Side-chain swaps in an antibody Fv against an ArsR-type helix-turn-helix protein

The target was an HTH arsR-type domain-containing protein from the Terrabacteria group: MSKVTSVEFAKALADETRQKIMQACCCRGRAVNELVEEMGVSQPTVSHHLAILKEAGLVDVRHEGKQTFYTLNQSRMVACCGQLMVTFAPQEKATAAVSKVVA

The starting Fv, numbered sequentially along each chain, was: VH: EVQLVQSGAEVKEPGSSVKVSCKASGGNFKLYSISWVRQAPGQGLEWMGVIFLLNGGANYAQKFQGRVTITADESTTTVYMELSSLRSDDTALYYCARKSLLAQVPELRPRVKYPWGQGTLVTVSS VL: AIRMTQSPSSLSASVGDRVTITCRASQSIYDDLNWYQQKPGKAPKVLIYGASNLQSGVPSRFSGSGSGTDFTLTISRLQPEDFATYYCQQTFSDFWSFGGGTKVEIK

Predicted complex (target, then binder):
Amino acid sequence: MSKVTSVEFAKALADETRQKIMQACCCRGRAVNELVEEMGVSQPTVSHHLAILKEAGLVDVRHEGKQTFYTLNQSRMVACCGQLMVTFAPQEKATAAVSKVVA
Amino acid sequence: EVQLVQSGAEVKEPGSSVKVSCKASGGNFKLYSISWVRQAPGQGLEWMGVIFLLNGGANYAQKFQGRVTITADESTTTVYMELSSLRSDDTALYYCARKSLLAQVPELRPRVKYPWGQGTLVTVSS
Amino acid sequence: AIRMTQSPSSLSASVGDRVTITCRASQSIYDDLNWYQQKPGKAPKVLIYGASNLQSGVPSRFSGSGSGTDFTLTISRLQPEDFATYYCQQTFSDFWSFGGGTKVEIK
């Protein structure tokens, strides 16, 4: 299977609820019931969005007993954003700065 | 050149805590993650956790959840790993390892480096 | 967690031999796999990044291949300095995993 493309990444971002879930998963693992409570939507809706994020490689999934925890994959997020910058804004000072960081 | 320099060896009693430092030089401190990996005598590499320097978020391997804390001090470009409630089987070399958050951008991959610290031996007396 | 199964756990070889080490991931990790060499008392040193890319300063006798779940490290003509332990590592997840290691010993 090929890596997540810029198009797949853009599609994964293109939902307001899904972005809120991504923010909630930013800095620690979140259980599905926790996200349901916080988002105020149904569990099937949260699970649907998490499946999209998982398919895009944007969340790390961890199983603990009966619960599943989701954490935003920060490395993948930064790599996807950096790829967009390098591809579409190669002349910008910010893009040049990004290129220097990987060294 | 990028370098990770770790604090010196420690000898600890069971039940105590150890805090190992990892000073990172070179590059923009915030655009990296730092992982901690340990290696018991004669054993393989065991990942303990990671800190993302952009936002201070940390994630831990389940085995160490509740005993390990990874923190960073941007002003000194230093990352710390603290392991509490030490047991004799925590005797190991502890390494820090850095990853650029952009390491998987294909256009940037040829420039990427993967530095590791020199290791810190922590001995827990039996 | 993504499990990395590395084989063999050890092997004996002579200088000049072709050595092959394999690593299998429990799920697709695309090409997000590194190979490390570790000598006693030293930190691991990256040899191959992104499954097949040779790190700067690493001799060309080292090569990597594979994608998805199955990966191979090859040493085409083993040299005395290549006797060490080798590890694969997935970096697809921010929760890293390492293979169990392969100790390469002089026959």

All structures and binding outcomes below were predicted by computation, and none was measured.

After the heavy-chain swap Arg109Trp, the binder likely bound as before. Arg109, in CDR-H3, had sat near the similarly charged target Lys3, which tryptophan only grazed. Removing that possible repulsion brought no evident gain, and the starting design remained the reference.

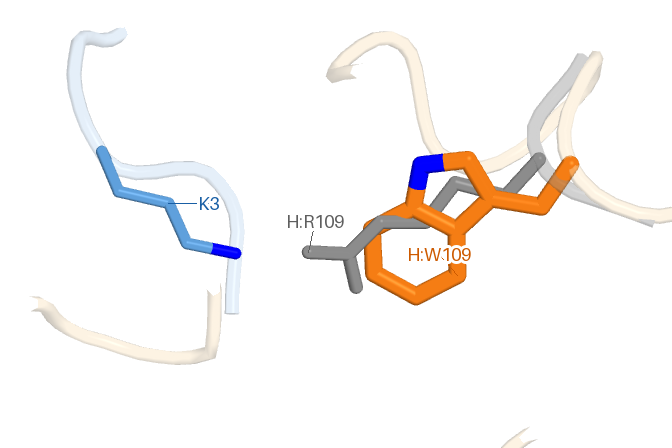
Heavy-chain Arg109Trp beside target Lys3, with the old side chain gray, the new one orange and the target blue. The close-ups each come from a single predicted structure, whose polar contacts are dashed; the text counts only contacts that most of the models share.

With light-chain Asp94Asn introduced, predicted affinity fell. Asp94, in CDR-L3, had hydrogen-bonded to target Ser75 and the Gln74 backbone, touched Asn73 and bonded to Asp60 through its own backbone. The mutant could not be placed reliably and was dropped. The carboxylate's hydrogen bonds were probably worth more than any repulsion from Asp60.

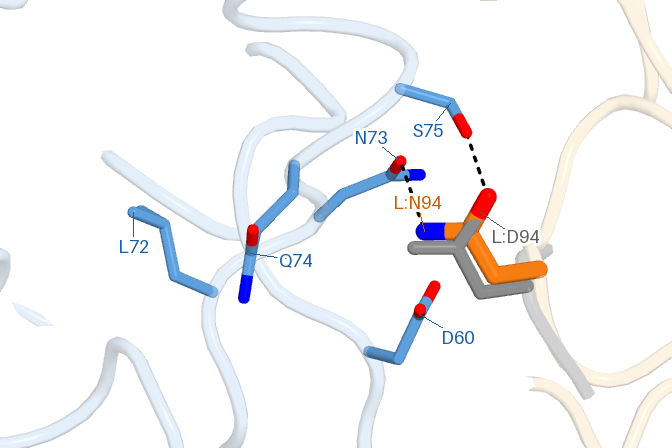
Light-chain Asp94Asn with target Asp60, Asn73, Gln74 and Ser75.

For heavy-chain Gln104Asp, the prediction was improved binding. Gln104, in CDR-H3, had only brushed target Lys3, Ser75, Arg76 and Ala79. Aspartate rested against target Met1, which light-chain Tyr30 no longer touched, and light-chain Phe92 gained a backbone hydrogen bond to target Arg76. An acid may have suited these basic surroundings. This mutant became the reference.

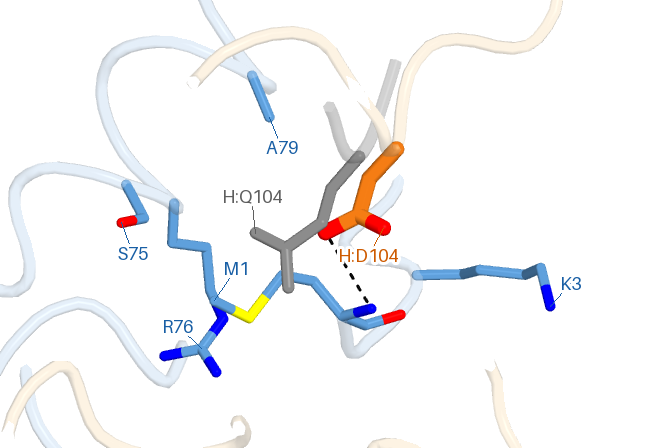
Heavy-chain Gln104Asp with target Met1, Lys3, Ser75, Arg76 and Ala79.

Against that reference, the light-chain Asp32Tyr mutant was predicted to bind tighter. The swap, in CDR-L1, traded a salt bridge with target Arg76 for glancing contact with Ser2, Lys3 and Arg76, while light-chain Tyr30 settled against target Ser2. These contacts did not readily explain the gain. The swap was carried forward.

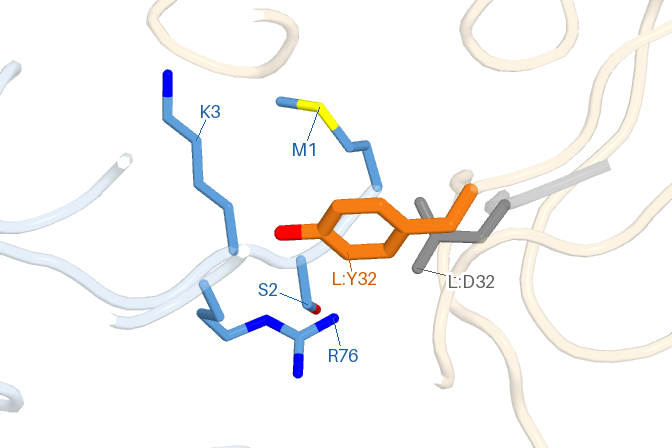
Light-chain Asp32Tyr with target Met1, Ser2, Lys3 and Arg76.

If the binder carried heavy-chain Val105Ile, its affinity was expected to hold steady. Valine, in CDR-H3, had lain against Ala79, Gly82 and Gln83 on a target helix, and isoleucine kept the first two. The extra carbon apparently added nothing useful, so valine stayed.

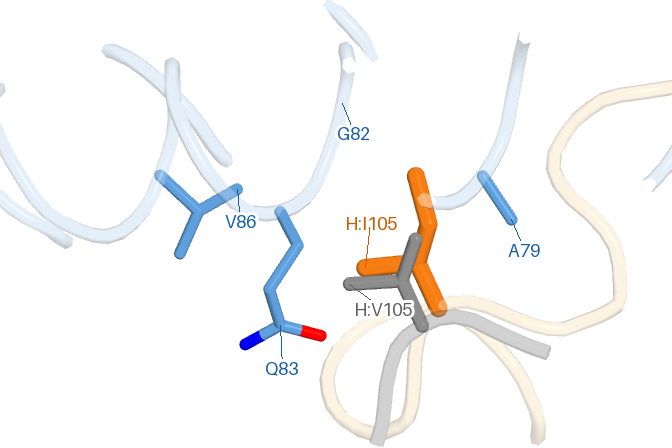
Heavy-chain Val105Ile with target Ala79, Gly82, Gln83 and Val86.

After heavy-chain Asn55Tyr and Arg98Leu were combined with light-chain Asp94Asn, the binder likely bound far more loosely. Asn55, in CDR-H2, had hydrogen-bonded to target Gln74, and Arg98, in CDR-H3, to the target Ala103 backbone. No dependable arrangement of the complex emerged, and the mutant was discarded. Asp94Asn had already been unfavorable alone, but each swap's share here was unknown.

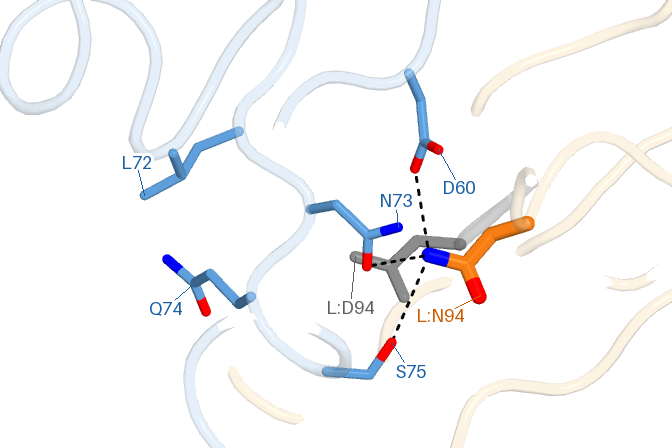
Light-chain Asp94Asn, one of the combined swaps, with target Asp60, Asn73, Gln74 and Ser75.

With heavy-chain Leu102Phe and Pro106Gly and light-chain Thr91Asp introduced together, computed affinity fell. In CDR-H3, Leu102 had nestled among target Val78, Val98, Val101 and Val102. Phenylalanine kept Val78 and Val98 and reached Gly82, but left the other valines. Glycine lost proline's contact with target Lys3, and Asp91, in CDR-L3, scarcely reached target Arg76. A poorer hydrophobic fit or a floppier loop may have outweighed new contacts made by CDR-L1. None of the swaps was kept.

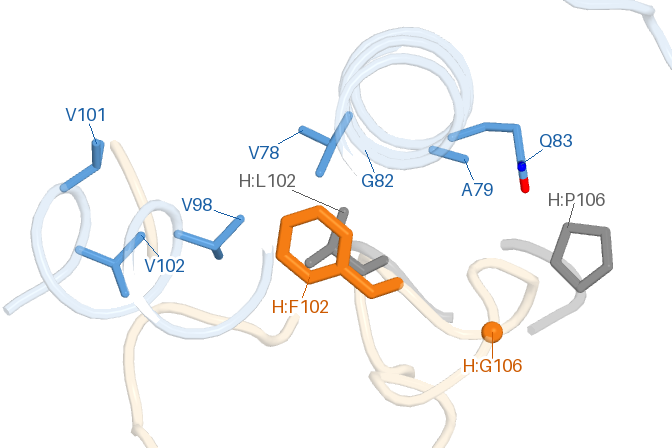
Heavy-chain Leu102Phe and Pro106Gly with target Val78, Gly82, Val98, Val101 and Val102.

For light-chain Tyr30Arg, modelled binding improved. Tyrosine, in CDR-L1, had touched only target Ser2. Arginine kept that contact, reached Val4, formed a salt bridge with Glu8 and hydrogen-bonded to the Glu55 backbone. Heavy-chain Asp104 also gained a salt bridge with target Lys3. A long, positive side chain seemingly reached polar partners that the ring had missed, and this mutant became the reference.

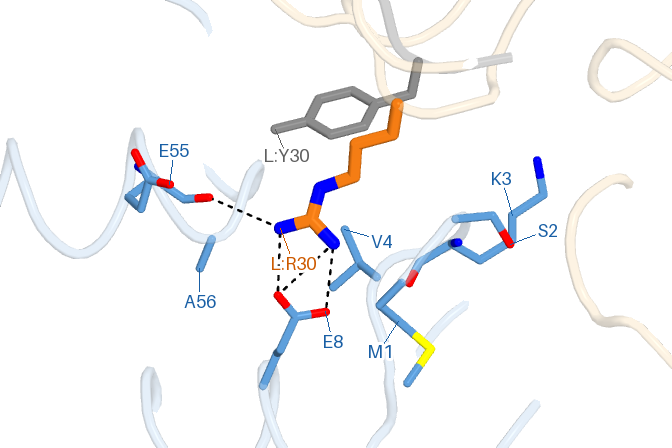
Light-chain Tyr30Arg with target Ser2, Val4, Glu8 and Glu55.

Compared with the reference, the heavy-chain Leu101Asn mutant was predicted to bind much more weakly. Leucine, in CDR-H3, had covered target Ser75 and Val78, whereas asparagine touched only Val78. Heavy-chain Arg98 also lost its bond to target Ala103, and light-chain Phe92 its packing against target Arg76. A polar amide was probably costly to bury against valine. Leucine was retained.

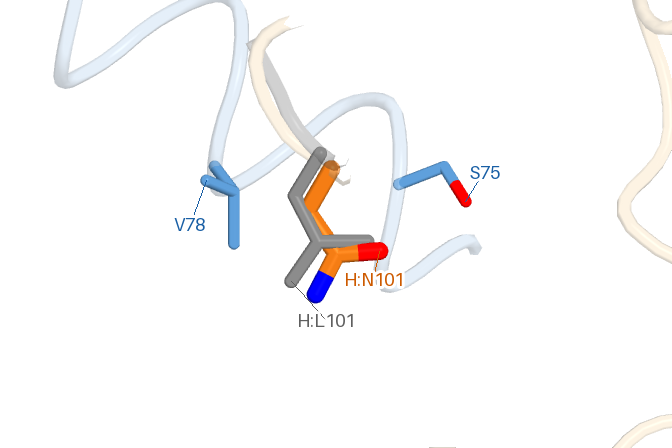
Heavy-chain Leu101Asn with target Ser75 and Val78.

Were the binder to carry heavy-chain Leu31Phe, its computed affinity would stay about level. Both side chains lay against target Val101 from CDR-H1, suggesting that either hydrophobic shape sufficed. The reference was unchanged.

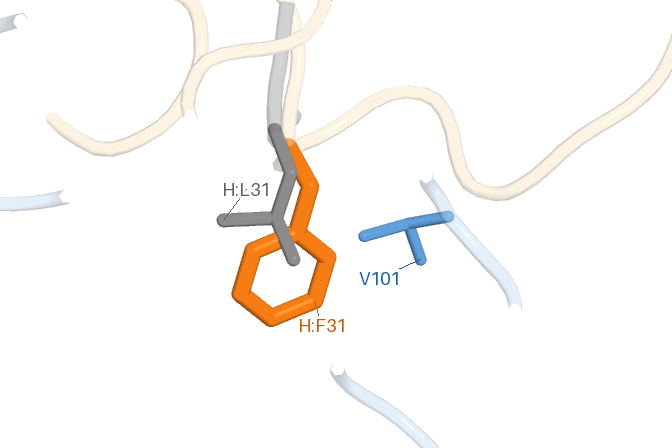
Heavy-chain Leu31Phe with target Val101.

After light-chain Ser93Thr, the binder likely bound about as well as before. In CDR-L3, serine's hydrogen bond to target Asp60 gave way to simple packing, and heavy-chain Tyr32 lost its bond to the target Val101 backbone. Neither bond appeared essential, but with no gain, serine stayed.

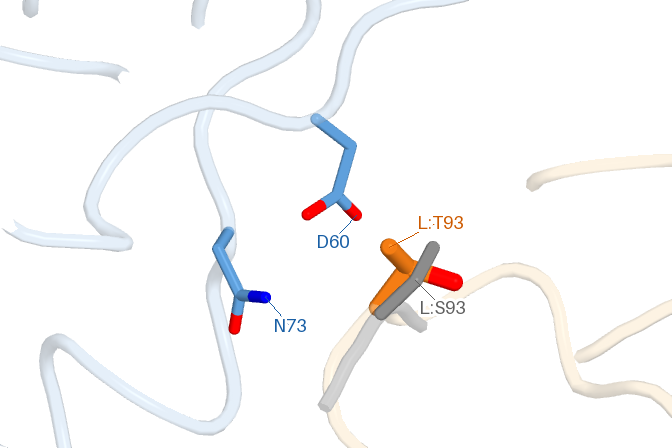
Light-chain Ser93Thr with target Asp60 and Asn73.

With heavy-chain Phe52Tyr introduced, predicted affinity dropped. Either ring, in CDR-H2, leaned on target Gln74, but the added hydroxyl found no hydrogen-bond partner on the target. Light-chain Asp94 lost contact with target Asn73, and heavy-chain Tyr32 its bond to target Val101. The hydroxyl may have nudged the interface out of place, and the swap was rejected.

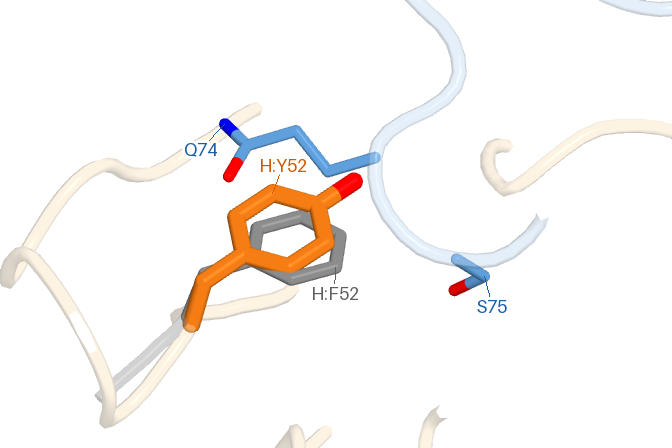
Heavy-chain Phe52Tyr with target Gln74 and Ser75.

For light-chain Phe92Thr, modelled binding deteriorated sharply. Phe92, in CDR-L3, had pressed against target Gly57 and Arg76 while its backbone hydrogen-bonded to Asn73 and Arg76. The mutant's position on the target was uncertain. Threonine has the same backbone groups, so the missing ring, which may have braced the loop, was the likelier cause. Phenylalanine was kept.

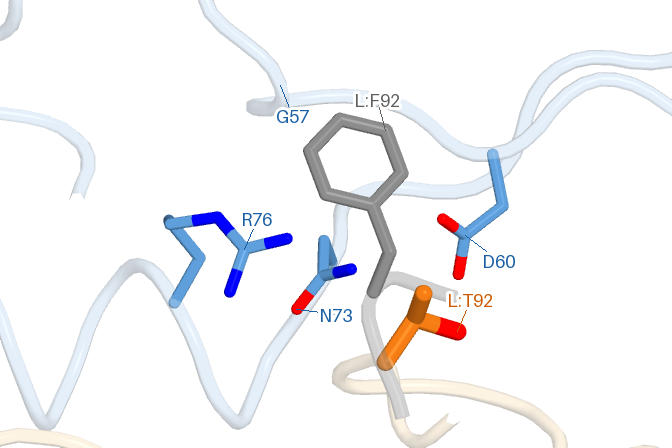
Light-chain Phe92Thr, laid onto the reference pose, with target Gly57, Asp60, Asn73 and Arg76.

Set against the reference, the mutant combining heavy-chain Asn28Thr, Gly57Ser and Arg98Pro was predicted to bind tighter. Position 28, in CDR-H1, only skimmed target Val101 with either residue. In CDR-H2, where glycine had made no lasting contact, Ser57 touched target Cys27 and hydrogen-bonded to Gln74. Proline gave up Arg98's bond to target Ala103, and heavy-chain Tyr32 let go of target Val101 and Ala103, while heavy-chain Leu108 regained target Val98. Ser57 was a plausible contributor, though no swap was tested alone. All three entered the reference.

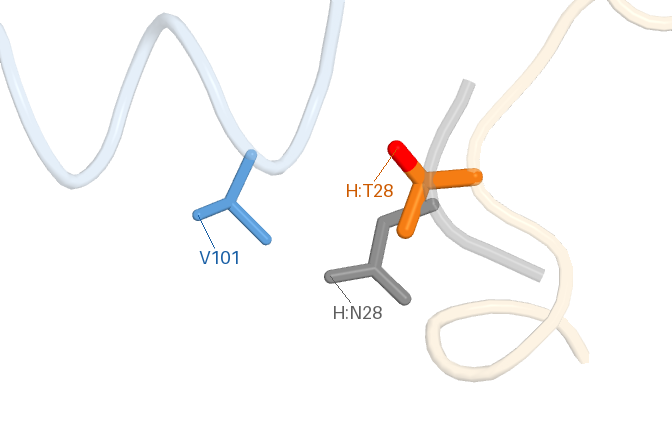
Heavy-chain Asn28Thr, one of the combined swaps, with target Val101.

If the binder reverted through light-chain Arg30Tyr, its affinity was expected to fall. Tyrosine again touched only target Ser2, losing Met1, Val4, the Glu8 salt bridge and the Glu55 backbone bond. Light-chain Asp31 also lost its salt bridge with target Lys3. The reversal supported the earlier reading of arginine's role, and arginine stayed.

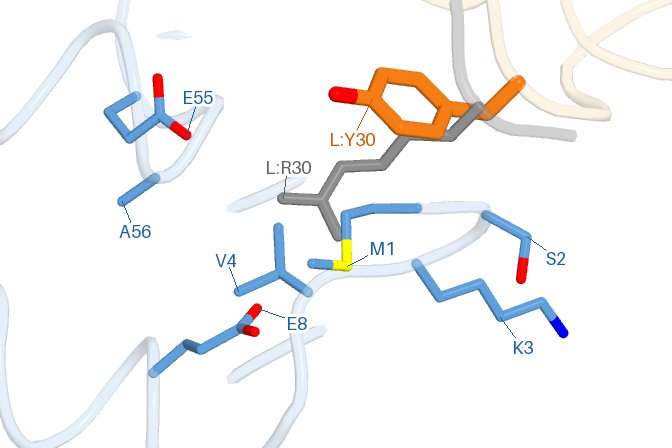
Light-chain Arg30Tyr with target Met1, Ser2, Val4, Glu8 and Glu55.

The best design carried heavy-chain Asn28Thr, Gly57Ser, Arg98Pro and Gln104Asp with light-chain Tyr30Arg and Asp32Tyr. It was predicted to bind far better than the start, with a confidently modelled interface. Its sequence was: VH: EVQLVQSGAEVKEPGSSVKVSCKASGGTFKLYSISWVRQAPGQGLEWMGVIFLLNGSANYAQKFQGRVTITADESTTTVYMELSSLRSDDTALYYCAPKSLLADVPELRPRVKYPWGQGTLVTVSS VL: AIRMTQSPSSLSASVGDRVTITCRASQSIRDYLNWYQQKPGKAPKVLIYGASNLQSGVPSRFSGSGSGTDFTLTISRLQPEDFATYYCQQTFSDFWSFGGGTKVEIK

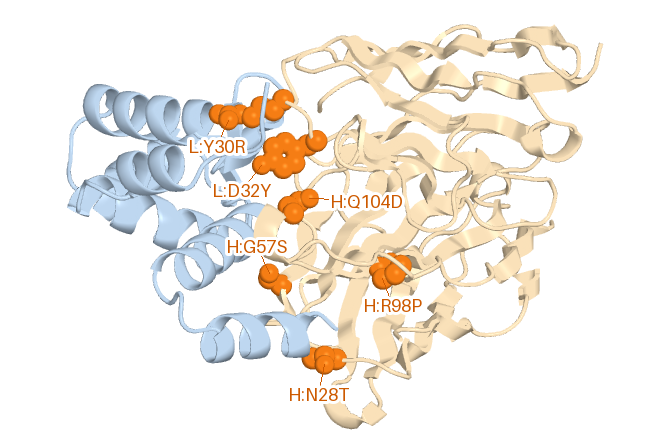
The final complex, with the target pale blue, the binder pale orange and the changed side chains as orange spheres.

The predictions favored light-chain Phe92 against target Gly57 and Arg76, and light-chain Asp94 bonded to target Gln74 and Ser75. Near the target's amino terminus they favored light-chain Arg30 reaching Glu8 and Glu55, and heavy-chain Asp104 beside Lys3. They also preferred light-chain Tyr32, which in the final model lay against target Lys3 and Arg76 and hydrogen-bonded to Arg76 and the Val4 backbone.

On the heavy chain, they favored Leu101 and, less certainly, Leu102 over the target's hydrophobic patch around Val78. Target Gln74 was met by the plain ring of Phe52 and the small polar side chains of Asn55 and Ser57, although those two were never tested separately. Extra bulk at heavy-chain 31, 105 or 109, or light-chain 93, offered no predicted benefit. The changes to avoid were a polar residue at heavy-chain 101, a ring hydroxyl at heavy-chain 52, and loss of the light chain's ring at 92, acid at 94 or arginine at 30.